Redesigning a Minibinder Against an Archaeal MJ1316 Domain Protein

The target is an MJ1316 RNA cyclic group end recognition domain-containing protein from Archaea.

Target sequence: MRPVQDVLNQIKWDKKIKPEEYTIEYRDFGKLTAIPYTAIKKIEGLFIIIEKNGEETNIPLHRIKIIKQKGEIIWQRSSAD

Starting binder sequence: MTREEFRRKLESYGFSPGLVKFFMDAFSPFSYLIEMHEEKYGRDNINLEELYEDLVDVANDEAGSLPPKLRREARRKIRRVARMFLRENGLL

Backbone model:
Amino acid sequence: MRPVQDVLNQIKWDKKIKPEEYTIEYRDFGKLTAIPYTAIKKIEGLFIIIEKNGEETNIPLHRIKIIKQKGEIIWQRSSAD
Amino acid sequence: MTREEFRRKLESYGFSPGLVKFFMDAFSPFSYLIEMHEEKYGRDNINLEELYEDLVDVANDEAGSLPPKLRREARRKIRRVARMFLRENGLL
């Protein structure tokens, strides 16, 4: 399984990819919260910085569980192992 | 807790050398996550469940590069080690 940071960077830099087609789902106090990929402002070390409800916050990278393109899962963190 | 205290605690659990080495590689990211929670929220306001799951998540990601048999063994022990790390840092 690819590190999630590599997938996020691929979406950012691949000219054939439309970032607006992607969503990120992350653990948000015991539940999954979905945001558009375009809400990510910066990827720094172990964290991403996102804009949510007009405010910036940081989310640890490892809280990201699912990445989808046009609703289809393209990356998913295994929790069964 | 110091790096050596962590190693001795892991060894006291009877972990194999390979498993000890794996968890010793998690010492720095575990410490960093605690520091970031303390810095962001203040020690008295840390959401322990979220911090615990952050430790579990980072260790699970690190385990992904292990050979399958050791990876499964490491993943079975991550939650116990994460709780111990929090306890030894006075958070649990």

All structures and binding outcomes described here are computed predictions, not measurements.

1. The first replacement, N60E, falls in helix 3 of the binder, where Asn60 has no stable contact with the target. In silico, the variant's affinity improves over that of the starting design. Glu60 also lacks a stable partner, although the binder's Asp54 now rests against the target's Pro60. The contacts do not clearly explain the gain. This variant becomes the parent, the best design so far and the basis for further replacements.

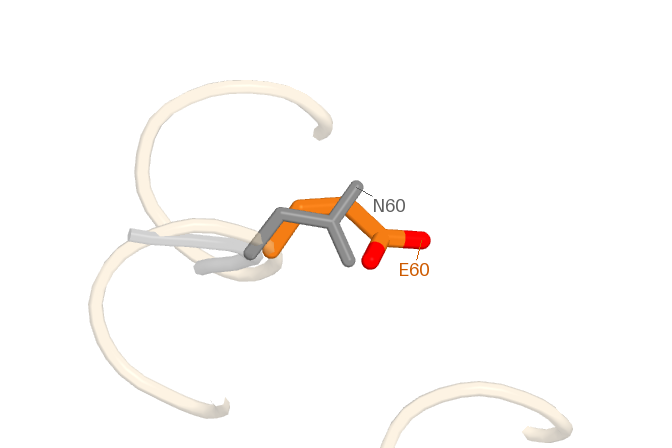
Close-up of N60E with the old side chain gray and the new one orange; target residues, blue in these close-ups, are too distant to appear here. Each close-up shows one of several predicted models, with close polar atoms joined by dashes; a bond that most other predictions lack is treated as absent in the text.

2. D54L replaces a helix 3 aspartate that forms salt bridges with the target's Arg27 and Arg63 and lies against its Pro60. Were the binder to take on D54L, the predicted result would be a large loss of binding. The variant cannot be placed reliably on the target. Leucine is close to aspartate in size but uncharged, so it probably leaves the arginines without a needed partner. The parent keeps Asp54.

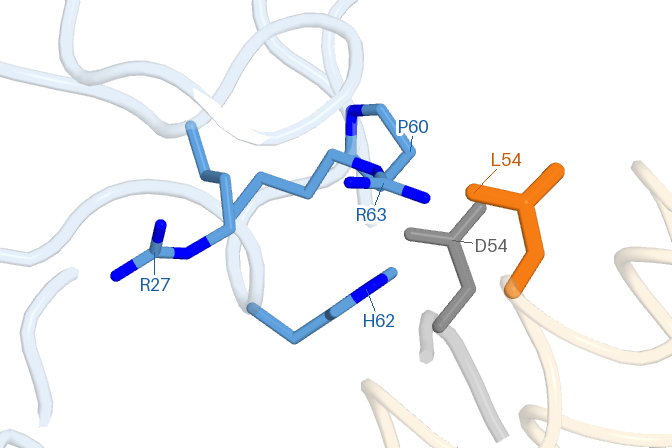
D54L beside target residues Arg27, Pro60, His62 and Arg63.

3. Y32L alters helix 2, where the binder's Tyr32 presses against the target's Leu46 and Phe47. If you make Y32L, predicted binding goes up sharply. Leu32 only grazes those residues, and the binder's Asp57 loses contact with the target's His62. Since less contact accompanies a better result, the tyrosine ring may have crowded this hydrophobic patch, while the smaller leucine lets the helix settle. This variant becomes the parent.

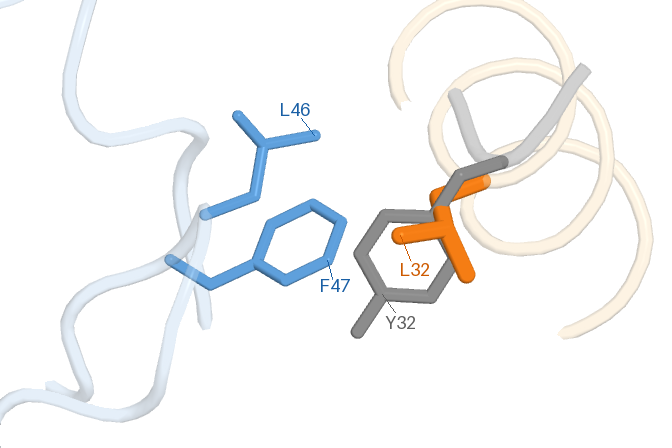
Y32L beside target residues Leu46 and Phe47.

4. This variant combines M36Y and D57N. Met36, in helix 2, lies against the target's Phe47 and Pro60, while Asp57, in helix 3, forms salt bridges with its Arg27 and Lys65. If both replacements are made, the binder is expected to bind better. Tyr36 keeps the methionine's contacts and also lies against the target's Asn58, hydrogen bonding to its backbone. Asn57 trades the salt bridges for a hydrogen bond to Arg27 and contact with the target's His62 and Arg77.

Nearby, the backbone of the binder's Glu50 gains a hydrogen bond to Arg27, and Asp54 fits against Arg63. Tyrosine plausibly suits a site offering both nonpolar surface and a free backbone group, but the credit cannot be divided between the replacements. Both pass into the new parent.

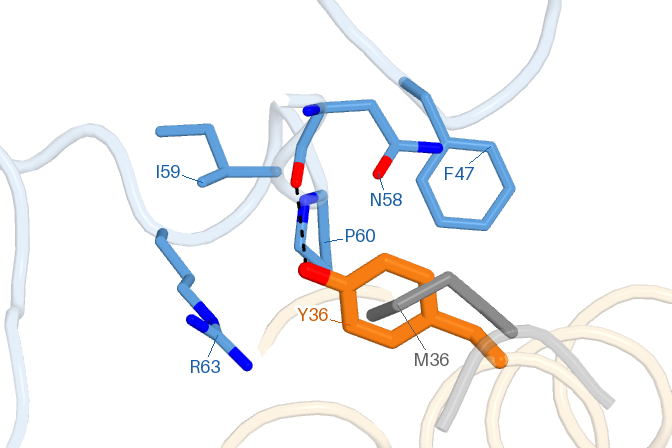
M36Y beside target residues Phe47, Asn58, Ile59, Pro60 and Arg63.

5. R75Y lies in helix 4. Arg75 pairs with the target's Asp81 in the starting design but has no lasting contact in the parent. Under R75Y, the computed affinity hardly moves. Tyr75 finds no partner either, which suggests that this position contributes little. The parent is unchanged.

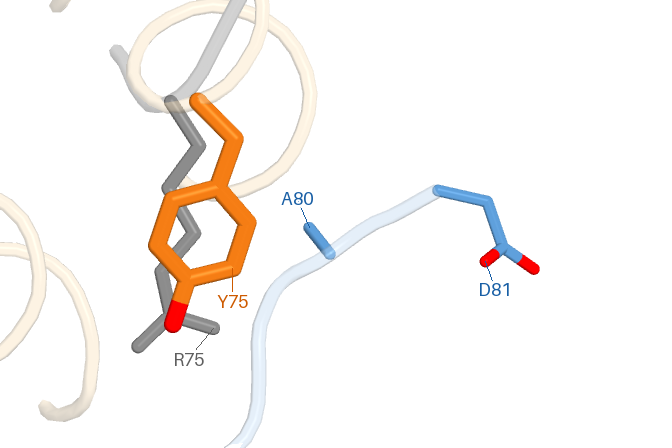
R75Y near target residues Ala80 and Asp81.

6. Y36W is paired with S65V. The binder's Tyr36 covers the target's Phe47, Asn58 and Pro60 and bonds to the Asn58 backbone, while Ser65, in helix 3, has no stable contact. In silico, the variant's affinity is on par with the parent's. Trp36 covers the same residues, reaches Arg63 and hydrogen bonds to Asn58, and Val65 brushes the target's Pro3. However, the binder's Lys40 loses its hydrogen bond to the Asn58 backbone, so gains and losses may cancel. Neither replacement is kept.

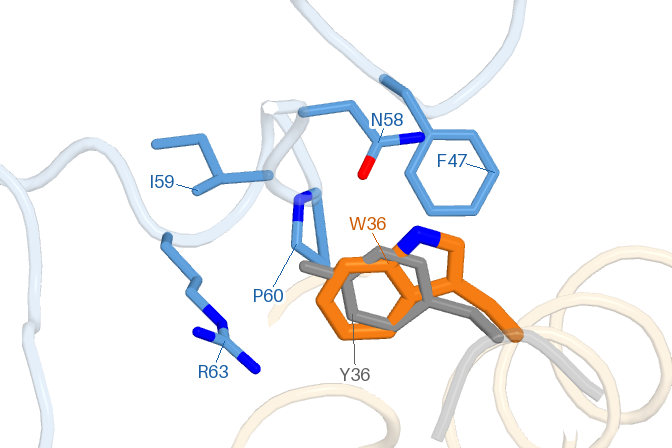
Y36W beside target residues Phe47, Asn58, Ile59, Pro60 and Arg63.

7. E60Q removes the charge from the binder's Glu60, which now makes glancing contact with the target's Arg77. Were the binder to take on E60Q, the model indicates essentially no change in binding. Gln60 meets Arg77 just as lightly, so negative charge is unlikely to be the main reason for the gain in variant 1. Glu60 stays.

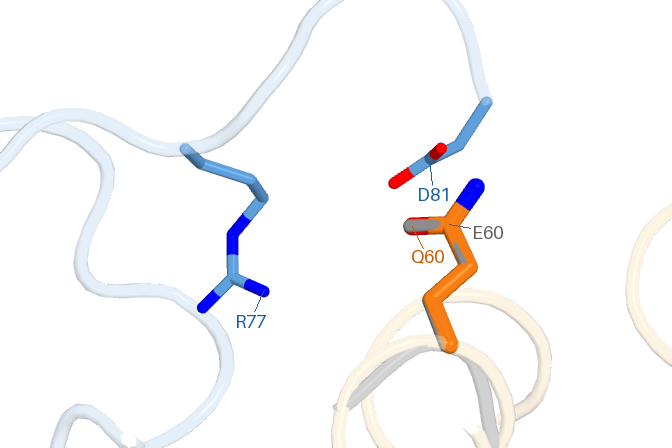
E60Q near target residues Arg77 and Asp81.

8. S65V is now made alone, replacing a serine with no regular partner on the target. If you make S65V, predicted binding stays about where it is. Val65 again skims the target's Pro3, a contact apparently too marginal to matter. The parent retains serine.

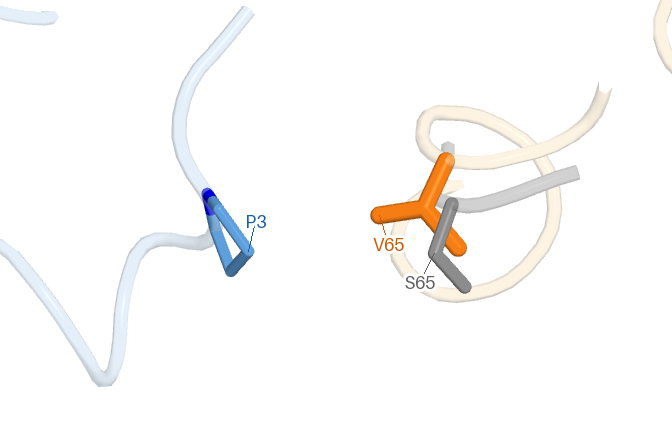
S65V near target residue Pro3.

9. L32F puts an aromatic ring in place of the binder's Leu32, which in the parent rests on the target's Leu46. If L32F is made, the binder is predicted to bind far worse. No dependable arrangement of the complex emerges. Both tyrosine and phenylalanine fare much worse than leucine here, which points to ring bulk, more than the tyrosine hydroxyl, as the likely problem. Leu32 is retained.

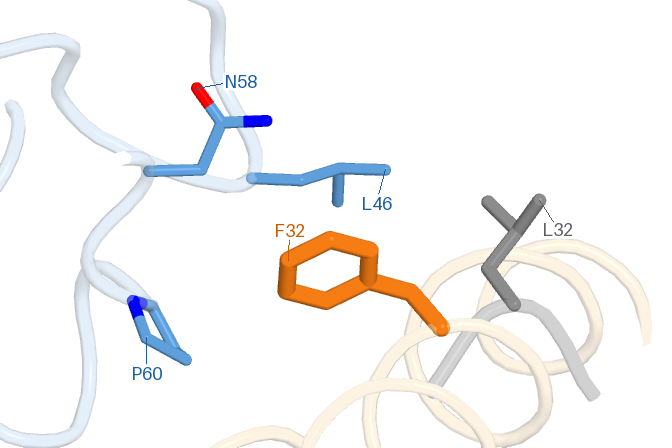
L32F beside target residues Leu46, Asn58 and Pro60.

10. Y41F is combined with S65V. Tyr41, in helix 2, lies against the target's Phe29, and Ser65 has no stable contact. Under these replacements, the modelled affinity is about the same. Phe41 keeps the ring contact, and Val65 grazes Pro3. The binder's Lys40 gains a hydrogen bond to the target's Asn58, while its Glu50 loses one to the Phe29 backbone, perhaps an even exchange. The parent stands.

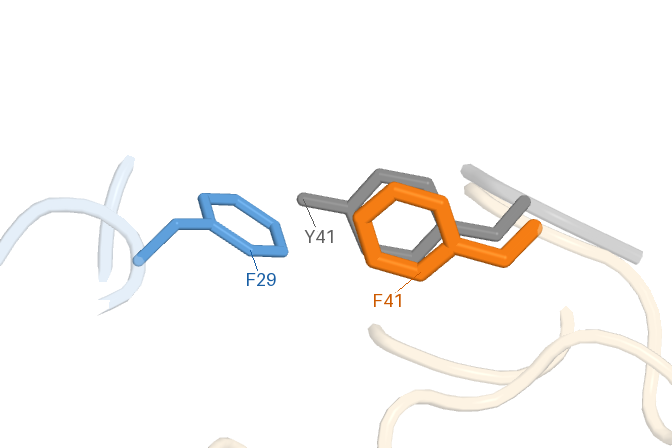
Y41F beside target residue Phe29, in the variant that also carries S65V.

11. Y41F alone removes just the hydroxyl from the binder ring that touches the target's Phe29. In silico, this variant's affinity roughly matches the parent's. Phe41 still sits against Phe29, suggesting that the ring supplies the useful contact and the hydroxyl is dispensable. Tyr41 remains.

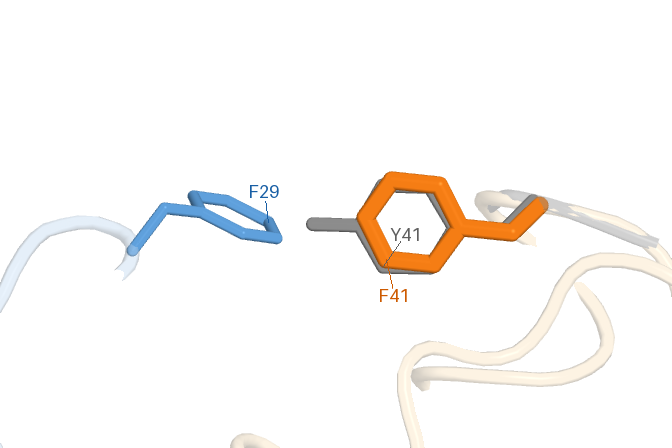
Y41F as a single replacement, beside target residue Phe29.

12. Y36W is next paired with R75Y, replacing the tyrosine that lies over the target's Phe47, Asn58 and Pro60 and the unengaged arginine of helix 4. Were the binder to take on both, the expected result would be little change in binding. As in variant 6, Trp36 reaches Arg63 and bonds to Asn58, while Lys40 loses its bond to the Asn58 backbone. Tyr75 stays unengaged. The larger ring at position 36 seems to fit without offering an advantage, and the parent is kept.

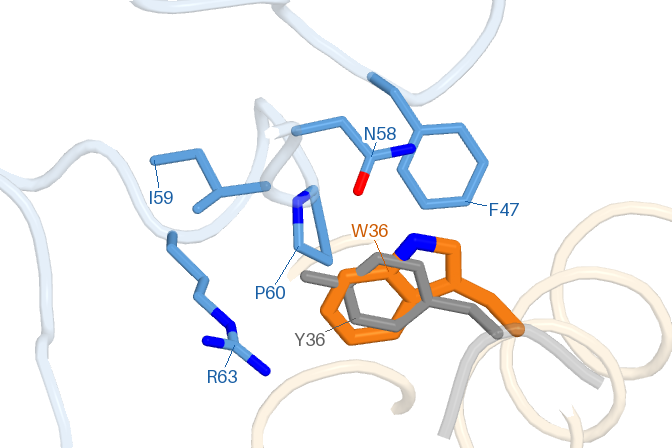
Y36W beside target residues Phe47, Asn58, Ile59, Pro60 and Arg63, in the variant that also carries R75Y.

13. Here Y36W accompanies H37Y. Tyr36 occupies the same site beside Asn58, and its helix 2 neighbor His37 lightly touches the target's Arg63. If you make both replacements, predicted binding drops steeply. Tyr37 hydrogen bonds to Arg63, which Trp36 no longer reaches, and Lys40 again loses its bond to the Asn58 backbone. Because Trp36 is tolerated in variants 6 and 12, suspicion falls on Tyr37 or on crowding between the adjacent rings, although H37Y is not tested alone. Both are discarded.

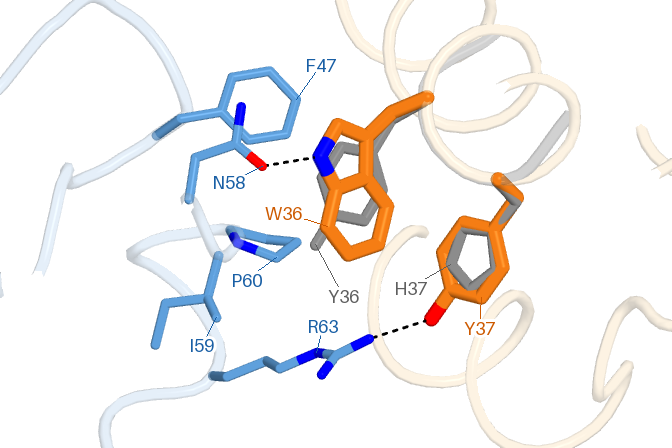
Y36W and H37Y beside target residues Phe47, Asn58, Ile59, Pro60 and Arg63.

14. P29L replaces the binder's Pro29, a helix 2 residue in contact with the target's Leu46. If P29L is made, the binder is expected to bind about equally well. Leu29 preserves the contact, so either nonpolar side chain appears adequate. The parent keeps proline.

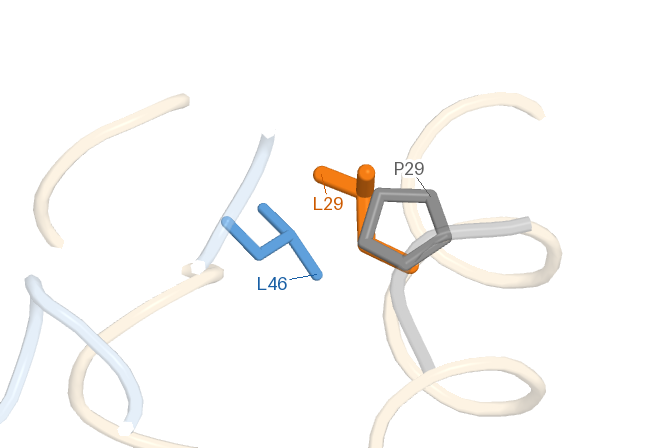
P29L beside target residue Leu46.

15. E50I alters helix 3. Glu50 forms a salt bridge with the target's Arg27 and bonds to it through its own backbone; it also rests on the target's Phe29 and hydrogen bonds to that residue's backbone. Under E50I, the computed affinity falls a long way. Ile50 retains only the nonpolar contact with Phe29.

The damage spreads: the binder's Asp54 loses its salt bridge to Arg27, its Asn47 leaves Phe29, and its Lys40 lets go of the Asn58 backbone. New links from the binder's Glu53 to the target's Lys65, and from Asn57 to the His62 backbone, do not compensate. Glu50 probably holds the surrounding polar network in place, and it is retained.

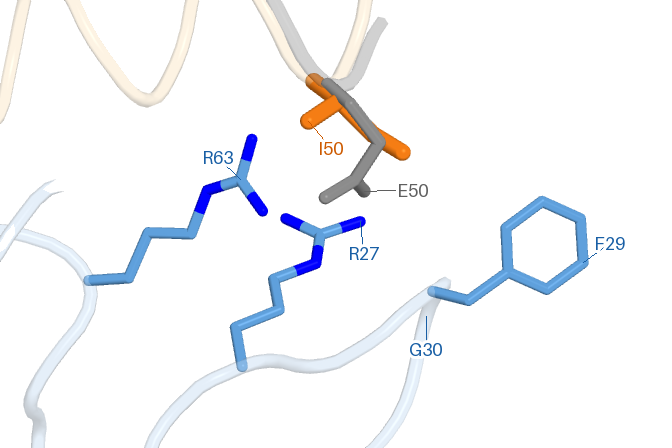
E50I beside target residues Arg27, Phe29, Gly30 and Arg63.

16. E50F and D54W together replace the glutamate that engages the target's Arg27 and Phe29 and the aspartate that bridges its Arg27 and Arg63. In silico, the variant's affinity declines severely relative to the parent's. The prediction yields no trustworthy binding mode. Aromatic rings can stack against arginine, but here they evidently cannot substitute for the acids. Lost charge and added bulk may both contribute, and neither replacement is adopted.

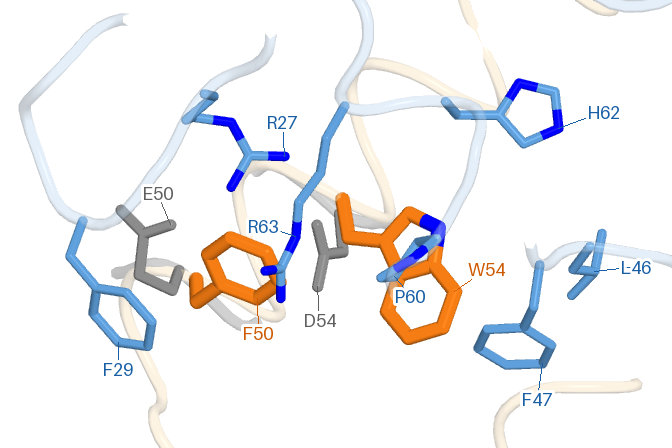
E50F and D54W laid onto the parent's pose, beside target residues Arg27, Phe29, His62 and Arg63.

17. Y41R puts a flexible, positively charged side chain in place of the binder's ring against the target's Phe29. Were the binder to take on Y41R, the predicted result would be a major loss of binding. Arg41 still touches Phe29, but the binder's Asn47 no longer does. Glu50 loses its backbone bond to Arg27, and the Lys40 hydrogen bond shifts from the backbone of Asn58 to its side chain. Since phenylalanine is tolerated here, the likely cause is loss of the ring or added positive charge near an arginine-rich surface. Tyr41 stays.

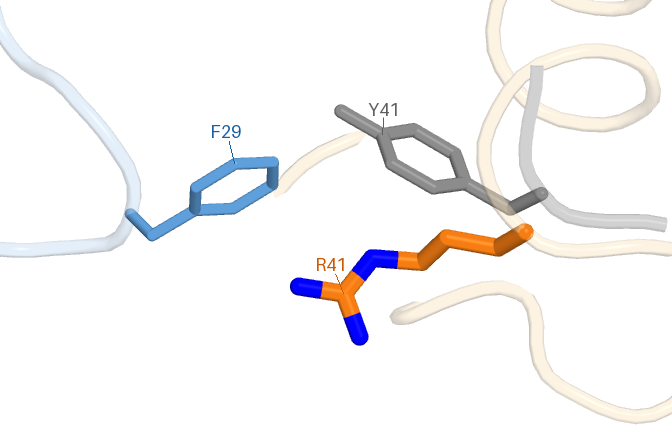
Y41R beside target residue Phe29.

The best design overall is variant 4, which carries Y32L, M36Y, D57N and N60E. It is predicted to bind far better than the starting design, with a confidently modelled interface.

Final binder sequence: MTREEFRRKLESYGFSPGLVKFFMDAFSPFSLLIEYHEEKYGRDNINLEELYEDLVNVAEDEAGSLPPKLRREARRKIRRVARMFLRENGLL

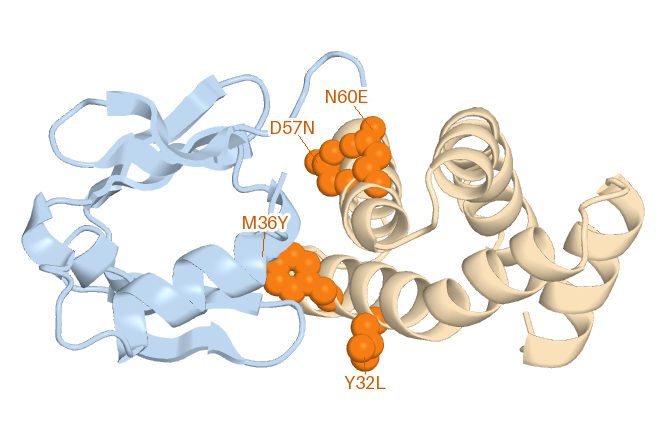
The final complex, with the target pale blue, the binder pale orange and the side chains that differ from the start as orange spheres.

The predictions favor a binder that meets this target with an acidic helix 3 and a closely fitted, largely nonpolar face on helix 2. On helix 3, Glu50 and Asp54 should remain acidic to pair with the target's Arg27 and, for Asp54, Arg63. Asn57, Val58 and Asp61 gather around the target's His62, with Asp61 also bridging to Arg77, though the individual contributions of these residues are untested.

On helix 2, the models prefer leucine at position 32 beside the target's Leu46, and accept proline or leucine at 29. Position 36 suits an aromatic hydrogen bond donor, tyrosine or tryptophan, over the target's Phe47, Asn58 and Pro60. Position 41 calls for tyrosine or phenylalanine against the target's Phe29. Binder positions 65 and 75 appear to matter little, and position 60 takes glutamate or glutamine about equally well.

The predictions argue against hydrophobic residues at 50 or 54, an aromatic ring at 32, arginine at 41, and tryptophan at 36 together with tyrosine at 37.